# Mutating an antibody Fv against an IS30 family transposase

A protein surface that mixes lysine and arginine with tyrosine rings and exposed backbone poses a difficult chemical problem: a binder must accommodate positive charge, fit around the rings and replace the hydrogen bonds that water supplies. Here that surface belongs to an IS30 family transposase from Microbacteriaceae, possibly a single domain of it.

Target: MIVADYEAGMSAYDLAEKYGHNRGTIMRHLATAGVRSRVAVPTDDEIAHWRELYAQGLGYKTIARRVERNHKTIRKYLTSTA

Starting Fv: VH: QVQLQESGAEVMKPGASVKISCKATGYTFTDYYMEWVKQRPGHGLEWIGEIDPEDGETYYNEKFKGKATFTADTSSNTAYMQLSSLTSEDSAVYYCARFDGNTDYWGQGTTLTVSS VL: DIELTQSPATLSVTPGDSVSLSCRASQSVSNFLHWYQQKSHESPRLLIKYASLLESGIPSRFSGSGSGTDFTLSINSVETEDFGMYFCQQSDGDVHTFGGGTKLEIK

Structure prediction before any mutation:
Amino acid sequence: MIVADYEAGMSAYDLAEKYGHNRGTIMRHLATAGVRSRVAVPTDDEIAHWRELYAQGLGYKTIARRVERNHKTIRKYLTSTA
Amino acid sequence: QVQLQESGAEVMKPGASVKISCKATGYTFTDYYMEWVKQRPGHGLEWIGEIDPEDGETYYNEKFKGKATFTADTSSNTAYMQLSSLTSEDSAVYYCARFDGNTDYWGQGTTLTVSS
Amino acid sequence: DIELTQSPATLSVTPGDSVSLSCRASQSVSNFLHWYQQKSHESPRLLIKYASLLESGIPSRFSGSGSGTDFTLSINSVETEDFGMYFCQQSDGDVHTFGGGTKLEIK
Repeated sequence: MIVADYEAGMSAYDLAEKYGHNRGTIMRHLATAGVRSRVAVPTDDEIAHWRELYAQGLGYKTIARRVERNHKTIRKYLTSTA
Repeated sequence: QVQLQESGAEVMKPGASVKISCKATGYTFTDYYMEWVKQRPGHGLEWIGEIDPEDGETYYNEKFKGKATFTADTSSNTAYMQLSSLTSEDSAVYYCARFDGNTDYWGQGTTLTVSS
Repeated sequence: DIELTQSPATLSVTPGDSVSLSCRASQSVSNFLHWYQQKSHESPRLLIKYASLLESGIPSRFSGSGSGTDFTLSINSVETEDFGMYFCQQSDGDVHTFGGGTKLEIK
């Protein structure tokens, strides 16, 4: 459940809300299951969500704070090479 | 309420260096990138580069590497651009501008004149 | 660098006319294309962001359209305060670039 949702692209923040745990508990569960933290590569669903926020006029730093990603990653996947 | 106030006009000799300041008010300074733009009559607008005030990371247009150096002081909410080894080609109006996906506020511009 | 070509270089119109300004990119910039107005001796003012989003405080007679490589700024019923320079700018590439501008002048 938690591992499958995480591997499908759900953030630790979203998992915490869905499963009623804090983020630290979610991250510990993933580590215990041998799942590496997803830091670098977003899923297509994540990128689509960032584009929705961007279409509302939000900037990279604002989106990054909301989705708990590095703003340089947000910018990279919203601009030319994505 | 967002304001970018640049330092005053400068007259400099070739070979000198100059530091232009840009004081930000009316918003959280580290929430936005700051970029710098050069405008000369007949040459349009040229993007010099940007700085992220949050961590000091910079990105420069290749044309301006070695010419421009950006810094930011979060205690005074002020961004700086230093131009080195000035030539007559550096005579222009220089703008700071606030960037996060788009460029929404501009400073009033700093006129730099480099003459022998 | 992504080159932006604006046309026409100059538009001479009478107040009340409606006009369209063109900006073409040398490669796709998706919708990372923004429009600015600059009056003589002033800094640029953002009009349209992300190709079509009207910036807060800008009159609704301004609109933008396009995506990819072809973009248009439209002004419905030009007012005397609208005369000046108009620039497009792209923020998709690593180096941001500006078009050469279109001068909107009174006929």

Residues are numbered sequentially along each chain, not by an antibody convention. All structures and binding effects are a prediction model's estimates, presumably reasonable but never measured. Each step mutates the baseline, the best design so far.

## Step 1: Heavy-chain D52E

Heavy-chain D52E is predicted to impair binding severely. The aspartate forms a salt bridge with target K61 and a hydrogen bond with target H71, whereas the glutamate variant cannot be placed reliably. Since the charge is unchanged, the extra methylene probably spoils the geometry. D52 stays.

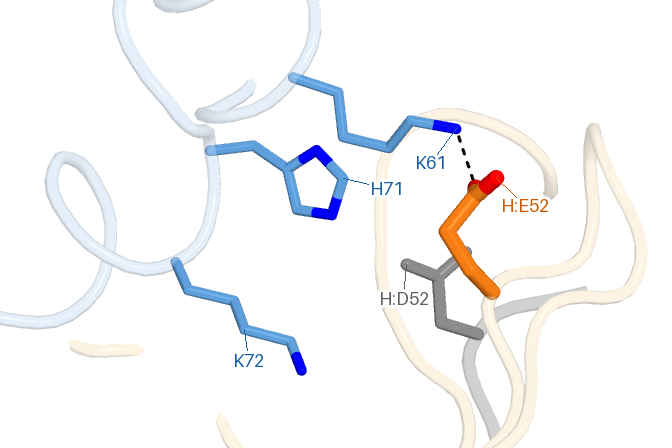
Heavy-chain D52E, with the old side chain in gray, the new one in orange and target K61, H71 and K72 in blue. The close-ups each come from a single predicted structure, whose polar contacts are dashed; the discussion ignores those that don't recur across predictions.

## Step 2: Heavy-chain D100N, light-chain F32H and D94P

Together, heavy-chain D100N and light-chain F32H and D94P are computed to be favorable. N100 keeps the aspartate's hydrogen bonds to the backbone of target Y60 and K61 and adds one to target T62. H32 lies against target Y54 and T79, as phenylalanine does, but its polar ring also hydrogen-bonds to the target's L78 backbone. P94 meets target T81, where D94 has no steady partner. Any of these could contribute, and all enter the baseline.

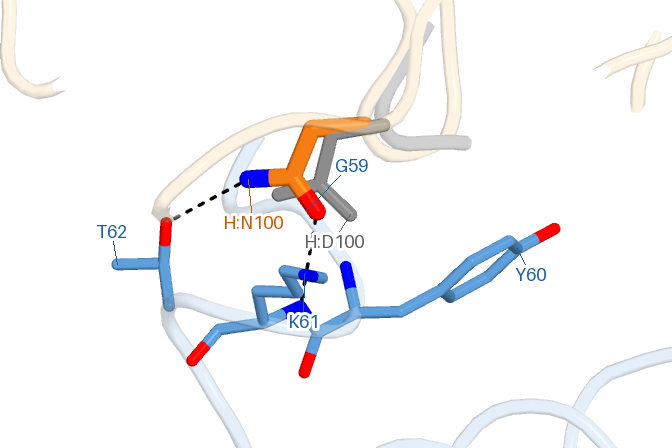
Heavy-chain D100N beside target G59, Y60, K61 and T62.

## Step 3: Heavy-chain G101E, light-chain S91T and D92L

Combining heavy-chain G101E with light-chain S91T and D92L is predicted to destabilize the complex greatly, leaving no dependable structure. In the baseline, G101 and S91 graze target Y54 and Y60, while D92 hydrogen-bonds to target S80. Larger residues may crowd the tyrosines, and a leucine side chain cannot form hydrogen bonds. None is kept.

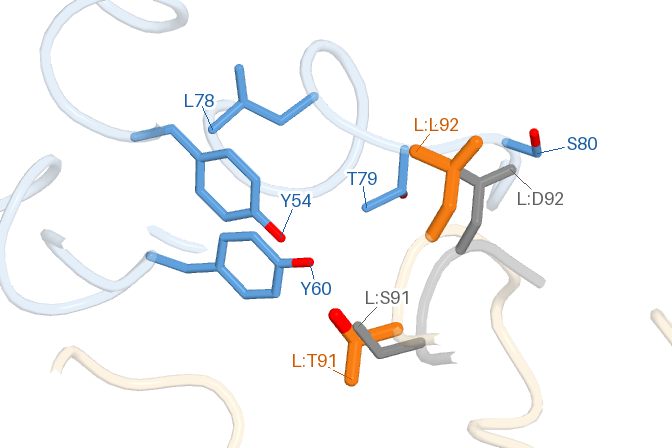
Light-chain D92L and S91T laid onto the earlier pose, with target Y54, Y60, L78, T79 and S80.

## Step 4: Heavy-chain Y32P, N100L and N102H

With heavy-chain Y32P, N100L and N102H, the Fv is predicted to bind more weakly. L100 has a backbone hydrogen bond to target Y60 but loses asparagine's bonds to target K61 and T62, a plausible cost. P32, like the tyrosine, only brushes target K61, and H102 gains only marginal contact with target G57. Light-chain P94 also loses target T81. The baseline stands.

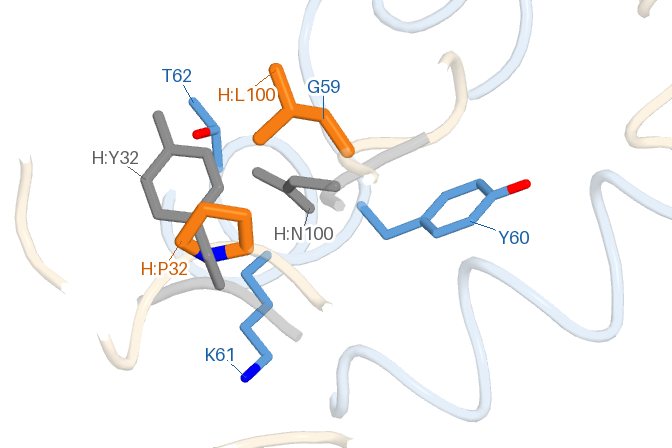
Heavy-chain N100L and Y32P near target G59, Y60, K61 and T62.

## Step 5: Heavy-chain Y32H and Y33R, light-chain D92Q

Heavy-chain Y32H and Y33R plus light-chain D92Q are computed to be strongly unfavorable, and the binding mode becomes uncertain. Y32 is peripheral in the baseline, but Y33 rests against target K61, H71 and R75 and hydrogen-bonds to H71. Arginine there may be repelled, while Q92 could disturb the bonds to target S80. The set is dropped.

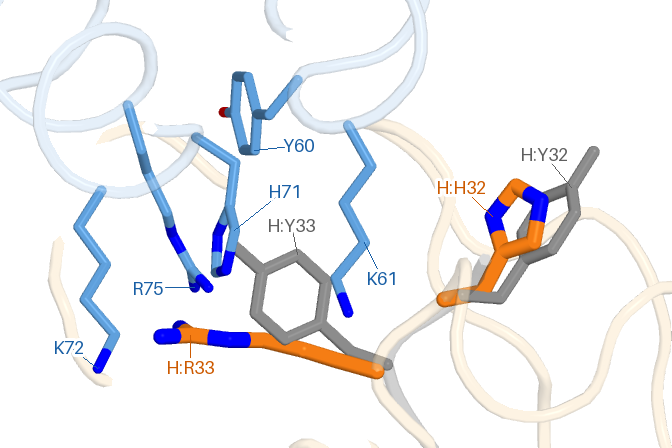
Heavy-chain Y33R and Y32H overlaid on the earlier pose, with target Y60, K61, H71, K72 and R75.

## Step 6: Light-chain L53F

Light-chain L53F is predicted to impair binding. Leucine touches target Q56, and phenylalanine reaches target A55 as well. The broader contact does not explain the loss, and L53 remains.

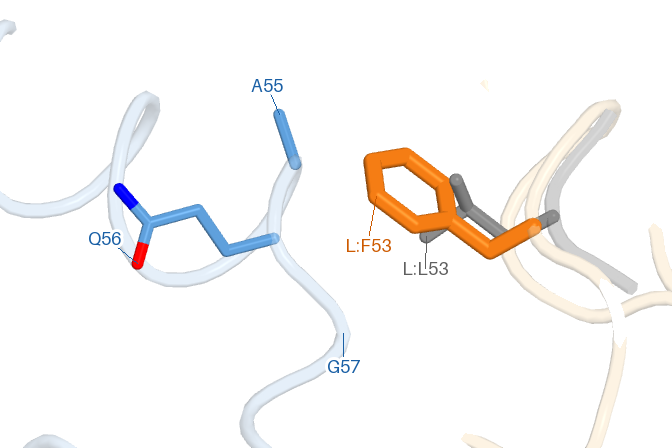
Light-chain L53F beside target A55, Q56 and G57.

## Step 7: Heavy-chain D31H, light-chain P94R

Pairing heavy-chain D31H with light-chain P94R is predicted to stabilize the complex. H31 leans against target R65, replacing a salt bridge. R94 trades proline's contact with target T81 for a position near the like charge of target R75. Simple electrostatics would argue against both mutations, although light-chain D92 gains a backbone hydrogen bond to target S80. The contacts leave the benefit largely unexplained, and both mutations carry forward.

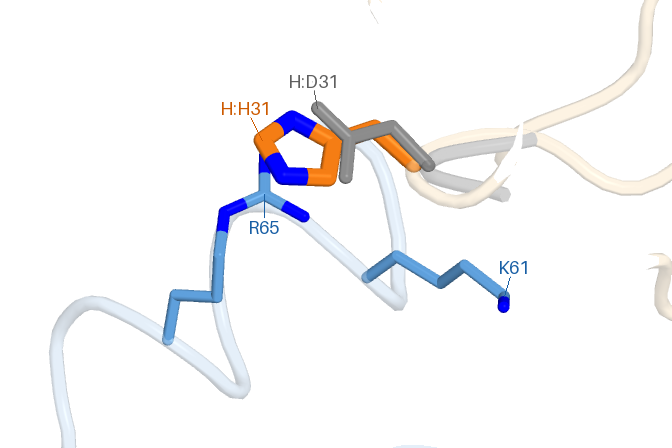
Heavy-chain D31H with target K61 and R65.

## Step 8: Heavy-chain H31D, light-chain H32F

The reversions heavy-chain H31D and light-chain H32F give an Fv predicted to bind much more weakly. D31 regains its salt bridge with target R65. F32 preserves the ring packing but loses histidine's hydrogen bonds to target Y54 and the L78 backbone. The restored salt bridge is apparently not enough, though neither mutation can be blamed alone. Both histidines stay.

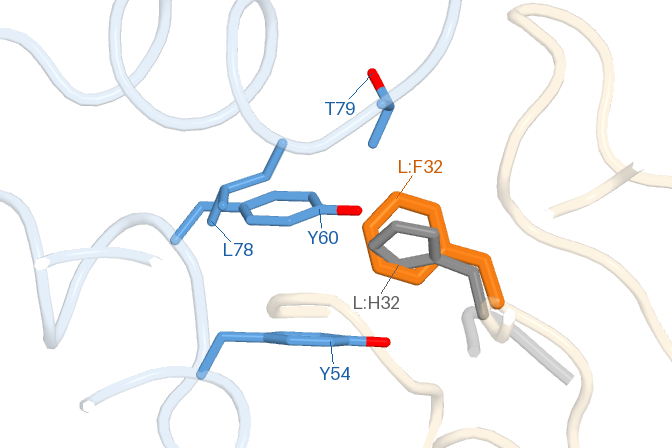
Light-chain H32F among target Y54, Y60, L78 and T79.

## Step 9: Heavy-chain H31Y and G101I

Heavy-chain H31Y and G101I are computed to be highly unfavorable, with no trustworthy placement of the Fv. In the baseline, H31 contacts target R65 and the G101 backbone hydrogen-bonds to target Y54. A branched side chain may not fit where glycine sits, consistent with step 3, but neither step isolates that position. Both mutations are discarded.

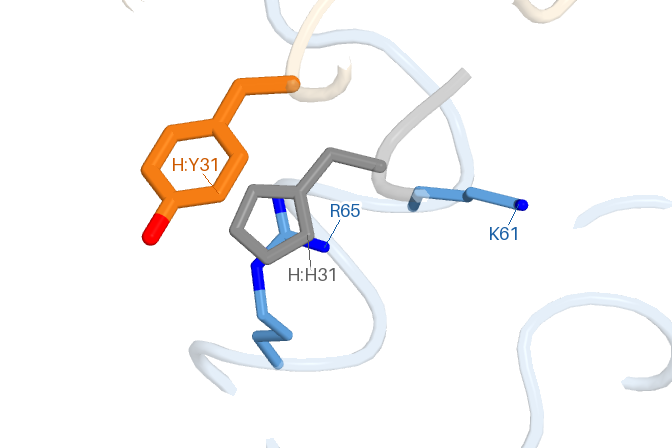
Heavy-chain H31Y near target K61 and R65.

## Step 10: Heavy-chain D52N

Heavy-chain D52N is predicted to destabilize the complex sharply, and no reliable arrangement emerges. Asparagine is about the size of aspartate and might still hydrogen-bond to target H71, but it cannot form the salt bridge with target K61. Together with step 1, this suggests that both charge and length matter. D52 is retained.

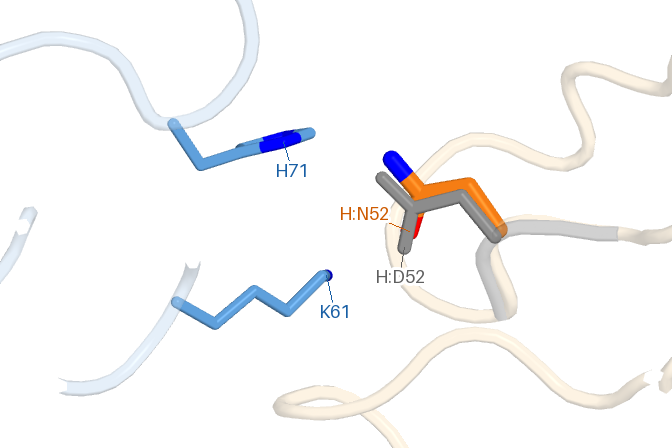
Heavy-chain D52N superimposed on the earlier pose, with target K61 and H71.

## Step 11: Light-chain Y50T

Light-chain Y50T is predicted to improve binding greatly. Tyrosine contacts target Y54 and G57, while threonine keeps only Y54. Nearby, light-chain N31 now meets target Y54 and light-chain H32 settles against target Y60, although light-chain D92 loses a backbone hydrogen bond to target S80. The smaller residue may let the neighboring loop sit closer. T50 joins the baseline.

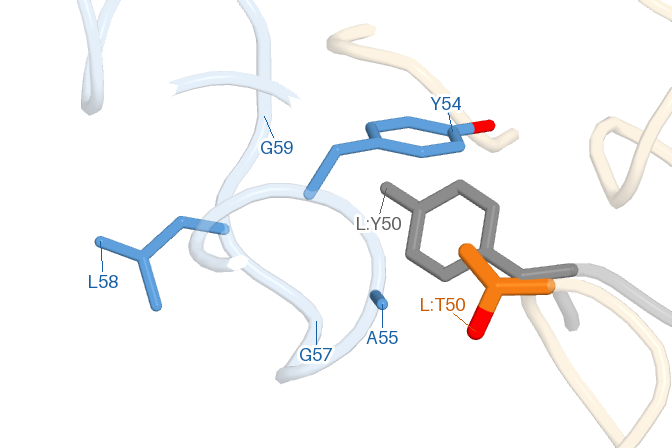
Light-chain Y50T with target Y54, A55, G57, L58 and G59.

## Step 12: Heavy-chain N100D, light-chain H32F

Heavy-chain N100D with light-chain H32F is computed to be unfavorable. D100 maintains hydrogen bonds to target Y60, K61 and T62, so its contacts show no obvious defect. F32 remains packed but gives up hydrogen bonds to target Y54, Y60 and L78, and light-chain D92 loses target T79. Phenylalanine may leave buried polar groups unsatisfied, though its effect is not isolated. The baseline is unchanged.

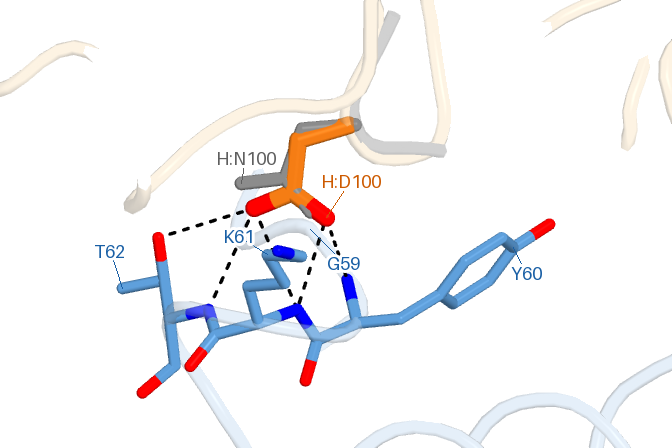
Heavy-chain N100D alongside target G59, Y60, K61 and T62.

## Step 13: Heavy-chain N100Y

The heavy-chain N100Y variant is predicted to bind more weakly. Tyrosine lies along target L58 and G59 with a backbone hydrogen bond to target Y60, but the bonds to target K61 and T62 disappear. Gains elsewhere, including heavy-chain Y33 against target Y60 and heavy-chain F99 against target R75, apparently do not compensate. As in step 4, a compact polar group seems better suited to this exposed backbone. N100 stays.

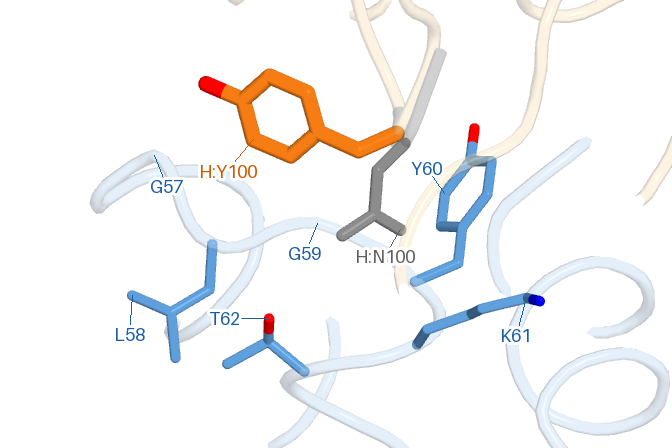
Heavy-chain N100Y beside target G57, L58, G59, Y60, K61 and T62.

## Step 14: Light-chain H32G

Light-chain H32G is computed to be roughly neutral. Glycine loses histidine's packing and hydrogen bonds with target Y54, Y60 and L78, merely skimming Y54, while light-chain D92 regains a backbone hydrogen bond to target S80. Histidine's contacts therefore seem dispensable. Perhaps glycine admits water to polar groups that phenylalanine would cover. Without a clear gain, the baseline keeps H32.

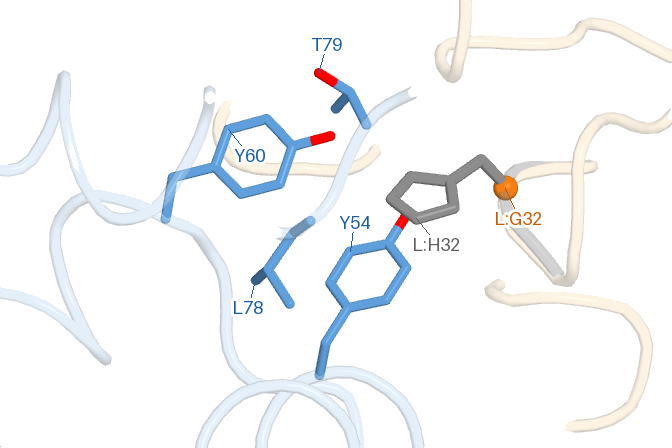
Light-chain H32G with target Y54, Y60, L78 and T79.

## Step 15: Heavy-chain T30F, Y32P and D55G

Heavy-chain T30F, Y32P and D55G are predicted to impair binding severely, yielding no credible complex. In the baseline, the T30 backbone hydrogen-bonds to target K61, Y32 lightly touches that lysine, and D55 forms a salt bridge with target K72. Glycine removes that charge pair, while phenylalanine and proline may distort the first heavy-chain loop. None is adopted.

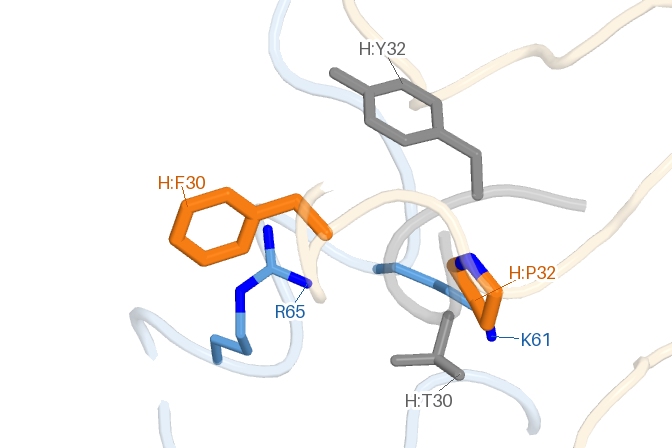
Heavy-chain T30F and Y32P laid onto the earlier pose, with target K61 and R65.

## What this target wants from a binder

The best design comes from step 11 and is predicted to bind far more tightly than the starting Fv, with a confidently modelled interface. It carries heavy-chain D31H and D100N and light-chain F32H, Y50T and D94R.

Final Fv: VH: QVQLQESGAEVMKPGASVKISCKATGYTFTHYYMEWVKQRPGHGLEWIGEIDPEDGETYYNEKFKGKATFTADTSSNTAYMQLSSLTSEDSAVYYCARFNGNTDYWGQGTTLTVSS VL: DIELTQSPATLSVTPGDSVSLSCRASQSVSNHLHWYQQKSHESPRLLIKTASLLESGIPSRFSGSGSGTDFTLSINSVETEDFGMYFCQQSDGRVHTFGGGTKLEIK

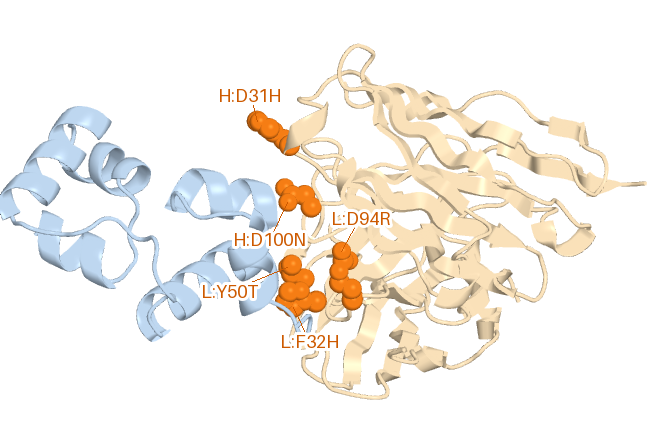
The final complex, with the target in pale blue, the binder in pale orange and side chains that differ from the start as orange spheres.

On the heavy chain, the predictions favor an acidic patch facing the target's positive charges: E50 with R75, D52 and E54 with K61, and D55 and E57 with K72. The evidence is clearest for aspartate at position 52. They also favor a small polar residue, N100, against the target's Y60 and K61 backbone. Heavy-chain Y33 and F99 supply aromatic packing, and G101 probably needs to stay small.

On the light chain, the predictions favor threonine over tyrosine at position 50, the only improvement traced to a single mutation, and leucine over phenylalanine at 53. Position 32 accepts histidine or glycine, while D92 supplies hydrogen bonds to target S80. Light-chain R94 and heavy-chain H31 are favored as a pair, for unclear reasons.

The predictions argue against lengthening or neutralizing heavy-chain D52, adding bulk at heavy-chain 100 or probably 101, and, less certainly, placing phenylalanine at light-chain 32. Extra contacts alone are a poor guide to predicted affinity at this site.